User: The target is a META domain-containing protein from Simiduia.

Target sequence: MNQFAKLNVAIVATTTLYACSNTGGFSDMAMNVASSYIGQYQVTEIEGEAIVADSKPELSLNDDGTLTGNTGCNNFSGKYEWVGTALSIGEMATTRKMCAPALIGQEQKILGALASVKNAKLEGLDIVLIDEHNNPLIRAAKSNE

Starting binder: DEEYREYLYYYFKRLIYRLGDEYGYNGDYESYYIIWELYKELISYFPEFNDENDDEDEYVEVR

Predicted complex (target, then binder):
């Protein structure tokens, strides 16, 4: 099974599908934006502060419209959608595990930051979730898996 | 005996989880620290029942 040859052909076809021809603009742009961000990320910073050592918080923007992850303590889940080029994140839910105080503190910072997200940008392989004033809320690095 | 220890473990675990949840999500970290210390004592006193997989996937809405 020659996946690399198929990948090369798919890349060309994908570029054609993503071309910004006059295909209606708004819905095609939203699909391209959503497609670019889908993936799994490991959180590296929360409002400019480093994560708790060895905690491994993560988030995933899934192609089914869910935002899922782990705070370093509890798992979380919620819905996200693109409104034009802006990112809207709905109400989050978490599991209810007891963790050390530092991890509970980090959890509150992550969930509070997610509640303030209004947009996102890609910086290399990093996603940066930002508020309505372009202040960075969460930085996370794309996971290989 | 074993039944008595099991009853006490789950009784105290439920209480500790309720209080920890209240203080943790309300941001009362001083109180949460106390409950966390009690949780560690519970685990230490009842090592035969500590199963980290018992704390299941019930999701609770977050503010």

All structures and binding outcomes here are computed predictions, not assay measurements.

What happens with the binder swaps G24R and Y39L?

Model: The pair is predicted to weaken binding, so the starting design remains the incumbent. In the binder, Gly24 on the first helix grazes target Ile104 and Gln108, while Tyr39 on the second helix rests against target Met98. The variant has no reliable pose, so crowding by arginine and lost aromatic packing are only possible explanations.

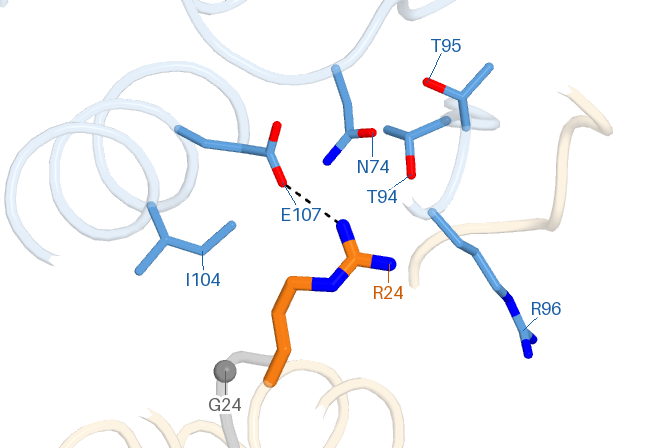
G24R is shown with the old side chain in gray, the new in orange, and target residues, including Arg96, Ile104 and Glu107, in blue. Here and below, any dashes link polar atoms that lie close in one sampled model; the discussion ignores those that don't recur across predictions.

User: What about E58Y and E61N?

Model: Predicted binding is about the same, and neither swap is kept. Binder loop position 58 only brushes target Thr94, Thr95 and Arg96 with either side chain. On the binder's strand, Asn61 removes a negative charge near target Glu91, but the pair shows no net benefit.

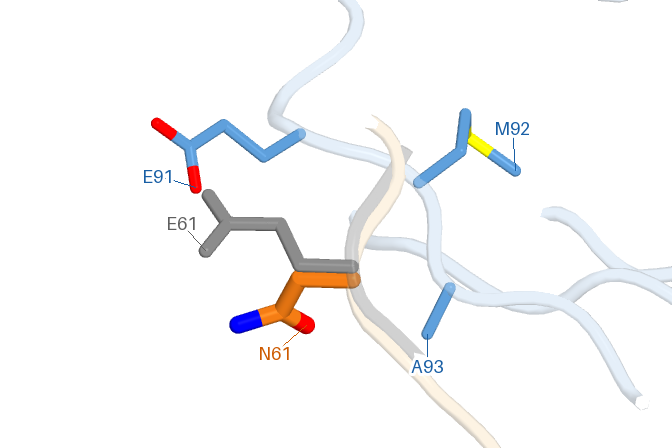
E61N is shown beside target Glu91, Met92 and Ala93.

User: How do D21N and Y29W fare?

Model: They are predicted to weaken binding and are dropped. Asp21 in the binder's first helix forms a salt bridge with target Arg96, which neutral asparagine cannot do. Tyr29 in its second helix lightly touches target Ile104, Gly105 and Gln108. With two swaps and no dependable pose, the cause stays open.

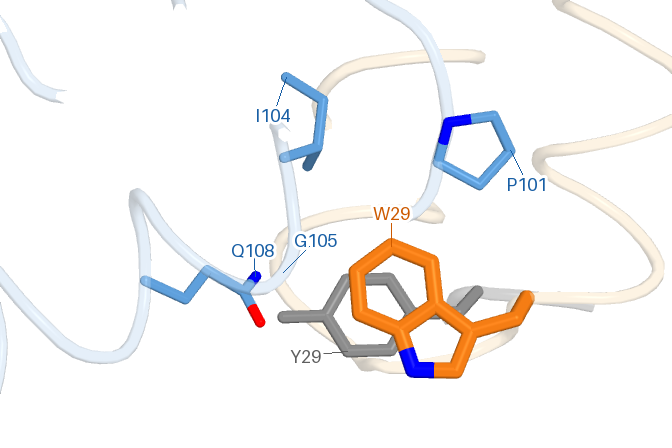
Y29W is shown near target Pro101, Ile104, Gly105 and Gln108.

User: And Y33E with W36Y, both in the second helix?

Model: Modelled binding hardly changes, so the incumbent stays. Binder Glu33 still meets target Pro101. Binder Tyr36 keeps tryptophan's contacts with target Met98, Cys99 and Ala100 but loses Pro101, suggesting that a smaller aromatic ring can cover most of this patch.

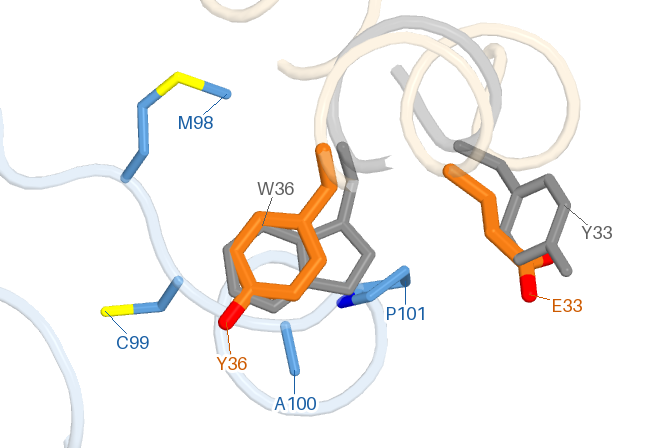
W36Y and Y33E are shown against target Met98, Cys99, Ala100 and Pro101.

User: What do G20Q and Y32W do?

Model: They leave predicted binding about level and are not adopted. Binder Gln20 now packs against target Met98. Binder Trp32 gives up tyrosine's contact with Met98 and its hydrogen bond to the target Cys99 backbone, keeps Pro101 and Ile104, and reaches Gly105 and Gln108. Other contacts appear, including a backbone hydrogen bond from binder Tyr25 to target Gln108, so gains may offset losses.

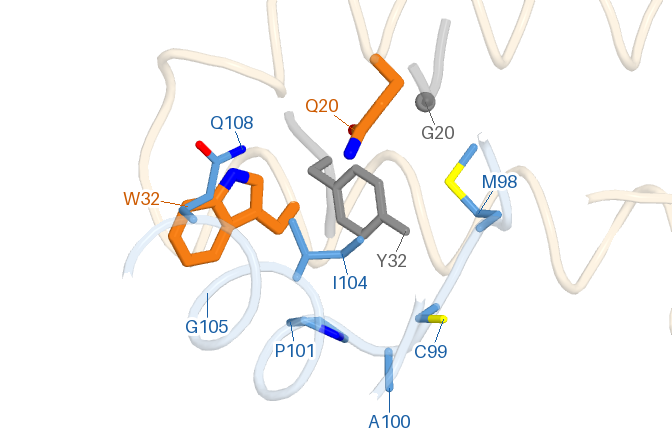
Y32W and G20Q are shown with target Met98, Cys99, Pro101, Ile104 and Gln108.

User: How about N50Y and Y59W?

Model: This variant is predicted to strengthen binding and becomes the incumbent. On the binder's strand, Trp59 covers the same target residues as tyrosine: Asn75, Phe76, Ser77, Ala93, Thr94 and Thr95. Binder loop position 50 has no lasting target contact before or after, so the contacts do not explain the gain.

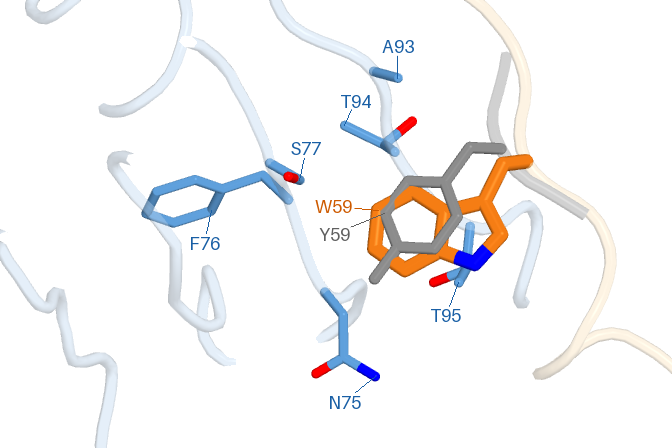
Y59W is shown over target Asn75 to Ser77 and Ala93 to Thr95.

User: What is the effect of Y17L and V62T?

Model: The two swaps are predicted to weaken binding, and neither is carried forward. Leu17 in the binder's first helix still rests against target Met98. Near the binder's end, Thr62 keeps valine's backbone hydrogen bond with target Met92 and adds another to that backbone. It still packs against target Met92 and Leu111 but loses Ala93 and Thr94. The extra bond may not make up for the reduced packing, and leucine may cover the methionine less well than a ring.

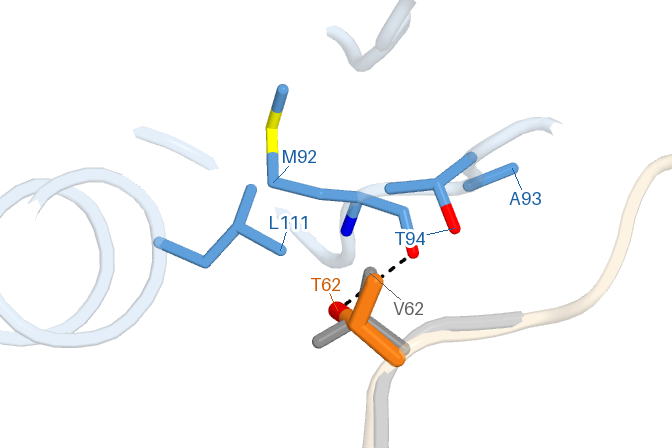
V62T is shown with target Met92, Ala93, Thr94 and Leu111.

User: What if W59Y alone restores the tyrosine at that position?

Model: Predicted binding is essentially unchanged, and the incumbent keeps Trp59. Tyrosine covers the same patch, while binder Arg63 comes near the similarly charged target Arg96. Either ring seems to suit this surface, so the gain from N50Y and Y59W cannot simply be assigned to tryptophan.

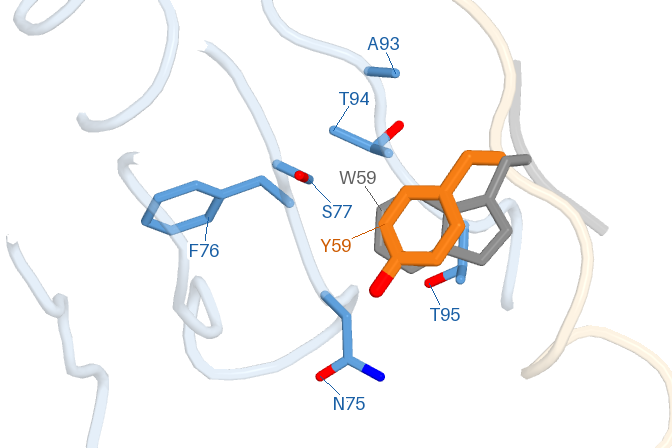
W59Y is shown over target Asn75 to Ser77 and Ala93 to Thr95.

User: What does E58H do by itself?

Model: It is predicted to weaken binding sharply and is discarded. In this incumbent, binder Glu58 forms a salt bridge with target Arg96, and with histidine no trustworthy pose emerges. Losing that charge pair may matter here, though the earlier tolerance of tyrosine argues against a general need for an acid.

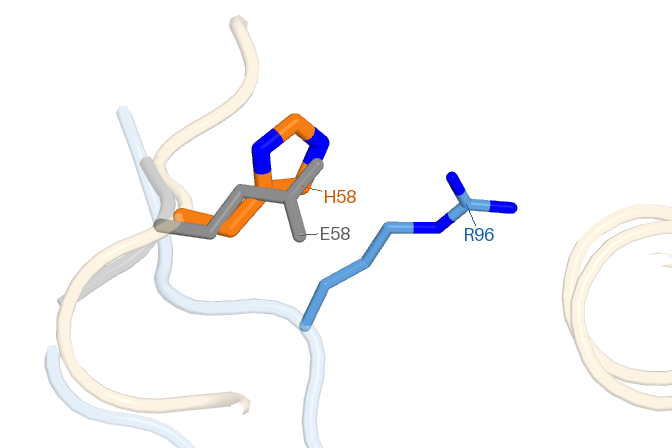
E58H is shown beside target Arg96.

User: And Y17E with E56H?

Model: Together they are predicted to weaken binding, so the incumbent holds. Glu17 in the binder's first helix still touches target Met98, but neighboring binder Ile16 no longer does. Binder loop residue His56 only skims target Thr95 and Arg96. A carboxylate is probably a poorer partner for methionine than a ring, although neither swap is isolated.

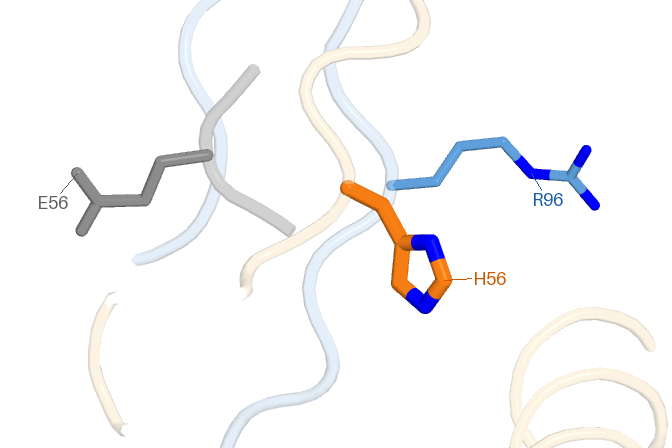
E56H is shown near target Arg96, with the old binder laid onto the new pose.

User: What comes of D55G and E58D?

Model: These swaps are predicted to strengthen binding, and both carry forward. Previously, binder Asp55 lay against target Arg96 and binder Glu58 formed the salt bridge. Now Gly55 and Asp58 each make a backbone-to-backbone hydrogen bond with Arg96, and binder Glu56 gains packing and a salt bridge with target Lys97. Glycine's flexibility and the shorter acid may let the loop settle along the target's main chain.

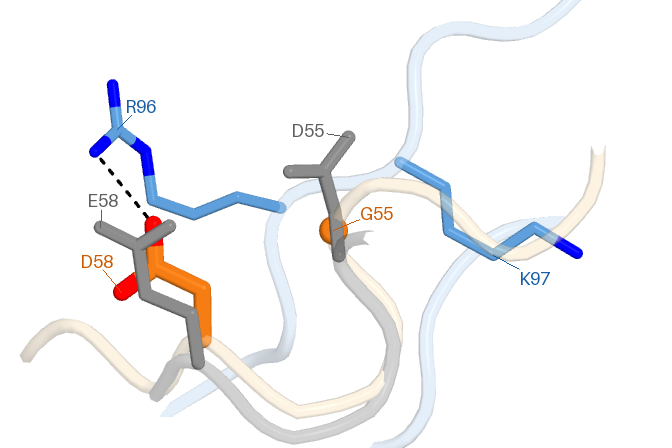
E58D and D55G are shown with target Arg96 and Lys97.

User: What about Y17F alone?

Model: Removing that hydroxyl is predicted to strengthen binding, and Phe17 joins the incumbent. The ring still lies against target Met98, which binder Ile35 now also contacts, while binder Glu56 loses its salt bridge to target Lys97. A more hydrophobic pocket around the methionine is a plausible reason.

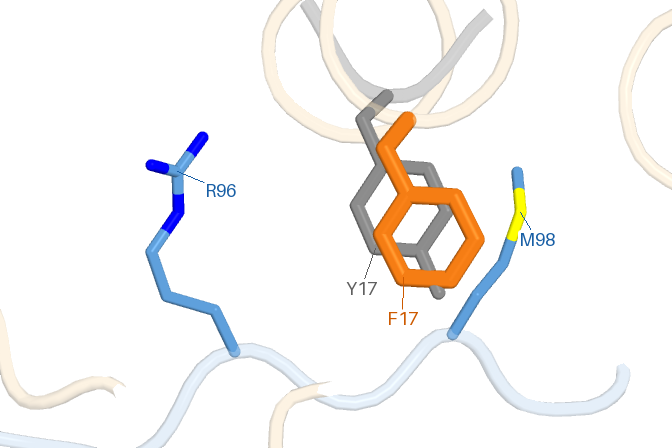
Y17F is shown beside target Arg96 and Met98.

User: How do G24V and E52P turn out?

Model: The combination is predicted to strengthen binding, giving a new incumbent. Binder Val24 packs against target Ile104 and Gln108, which glycine scarcely reached, though binder Tyr29 loses contact with target Gly105. Binder loop position 52 only grazes target Lys97 either way. Valine may fill a gap and proline may stiffen the loop, but their shares cannot be separated.

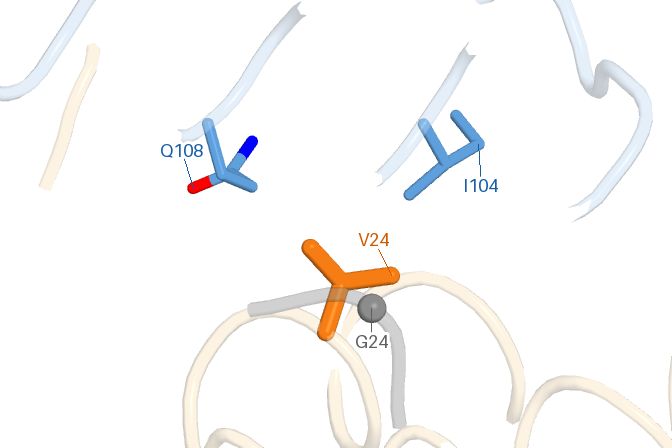
G24V is shown against target Ile104 and Gln108.

User: And D58V with E61Y?

Model: Expected binding stays much the same, and neither is retained. Binder Val58 preserves the packing and backbone hydrogen bond with target Arg96, consistent with a loop that now relies on its main chain. Binder Tyr61 adds contact with target Glu91 and Ala93 without evident benefit.

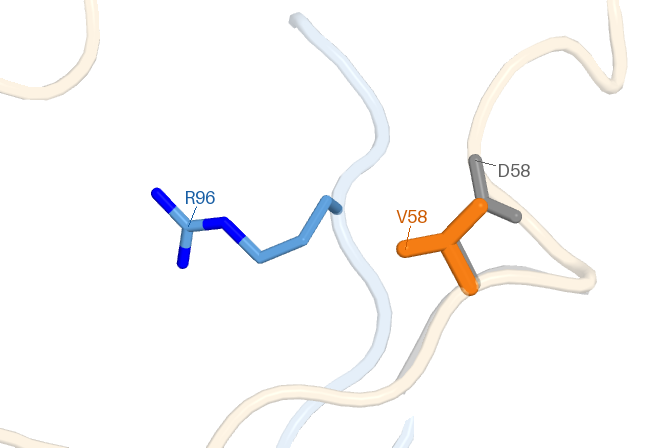
D58V is shown beside target Arg96.

User: What does W36V do?

Model: It is predicted to weaken binding greatly, so Trp36 stays. That binder ring spans target Met98, Cys99, Ala100 and Pro101, whereas the valine variant cannot be placed with confidence. Since tyrosine was tolerated here, the position probably needs a broad aromatic face.

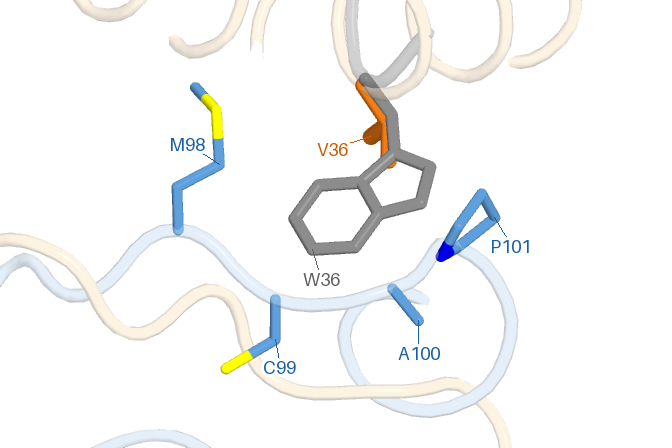
W36V is shown by target Met98 to Pro101, with the variant laid onto the earlier design's pose.

User: How about F17S and V62Q?

Model: This pair is predicted to weaken binding and is set aside. Binder Ser17 hardly reaches target Met98. Near the binder's end, Gln62 keeps the backbone hydrogen bond with target Met92 and the packing on Met92 and Leu111, trading Ala93 for contact and a hydrogen bond with Thr94. Losing the ring and placing a polar group beside hydrophobic residues could both contribute.

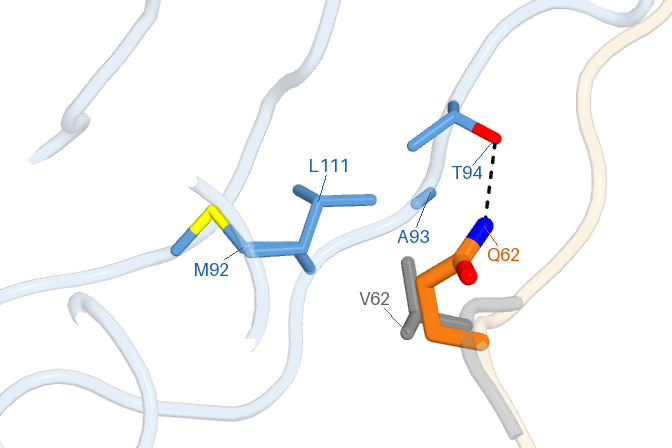
V62Q is shown with target Met92, Ala93, Thr94 and Leu111.

User: What about F17V with D54M?

Model: They too are predicted to weaken binding, leaving the incumbent in place. Binder Val17 only brushes target Arg96 and Met98, and binder loop position 54 stays peripheral. Binder Asp58 gains a salt bridge with Arg96, evidently not enough to compensate. Valine may be too short to replace the ring, though Met54 could share the blame.

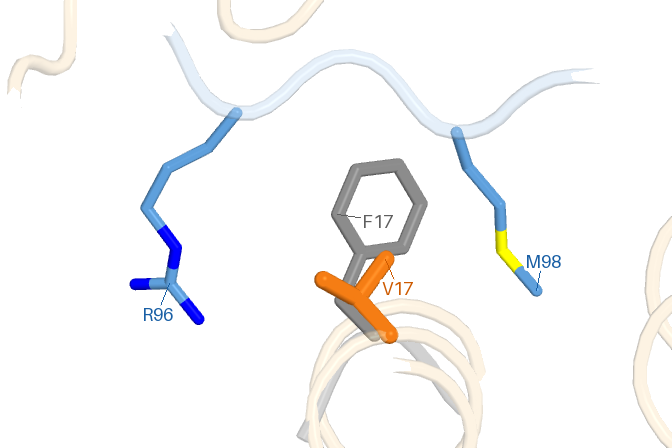
F17V is shown beside target Arg96 and Met98.

User: And Y29H with E61K?

Model: No real change in binding is predicted, and the incumbent stands. Binder His29 loses tyrosine's faint contact with target Ile104 and Gln108, while binder Lys61 forms a salt bridge with target Glu91. The effects may cancel, or both may be minor.

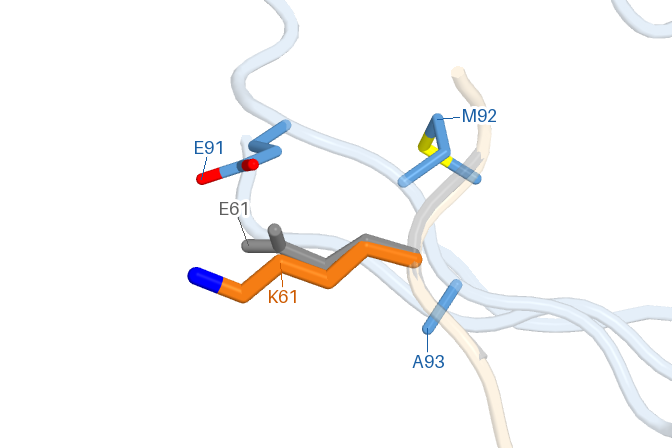
E61K is shown with target Glu91, Met92 and Ala93.

User: What happens with W59A and E61D?

Model: The variant is predicted to weaken binding severely and is rejected. Binder Ala59 retains only a trace of tryptophan's broad contact, at target Thr94 and Thr95. Binder Asp61 puts a negative charge near target Glu91, and binder Val62 loses contact with target Ala93. The missing ring is the likelier cause, since the incumbent also has an acid at position 61, but neither swap is tried alone.

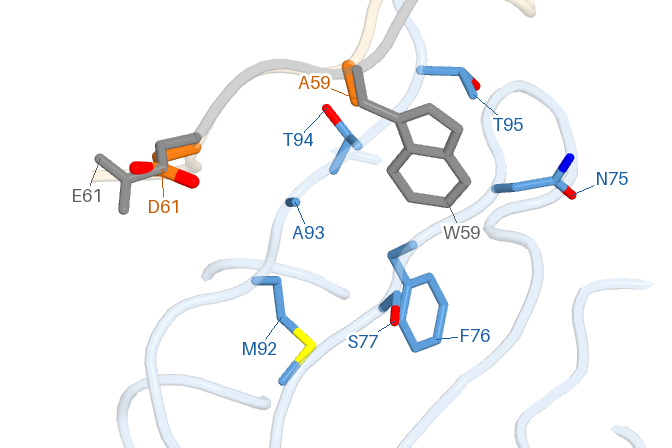
W59A and E61D are shown over target Asn75 to Ser77 and Met92 to Thr95.

User: Which design is best overall?

Model: It is the incumbent carrying Y17F, G24V, N50Y, E52P, D55G, E58D and Y59W, which together are predicted to strengthen binding greatly over the start.

Its sequence is: DEEYREYLYYYFKRLIFRLGDEYVYNGDYESYYIIWELYKELISYFPEFYDPNDGEDDWVEVR

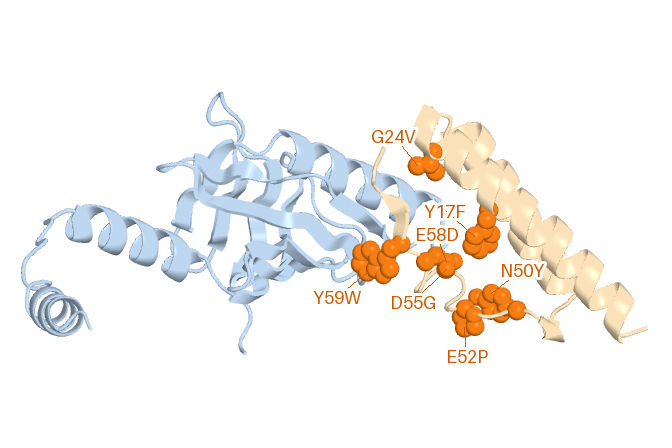
The final complex is shown with the target in pale blue, the binder in pale orange, and side chains that differ from the start as orange spheres.

User: What does this target want from a binder?

Model: The predictions favor a largely aromatic pocket around target Met98, formed by binder Ile16, Phe17, Tyr32, Trp36 and Tyr39. Phenylalanine does best among the residues tried at 17, and 36 accepts tryptophan or tyrosine. Binder Tyr32 also hydrogen bonds to the target Cys99 backbone and joins binder Tyr33 against target Pro101, while a compact valine at binder position 24 appears to suit target Ile104 and Gln108.

They also favor backbone pairing, from binder Gly55 and Asp58 to target Arg96, binder Val60 to target Thr94, and binder Val62 to target Met92. Alongside, binder position 59 calls for tryptophan or tyrosine across the target's strands, and Val62 offers a small hydrophobic side chain to target Leu111. Binder position 61 is permissive, and added salt bridges do not reliably help.

The predictions argue against small or polar replacements for the rings at binder positions 17, 36 and 59, and against histidine at 58. Less certainly, because those swaps came in pairs, they discourage arginine at 24 and polar residues at 62.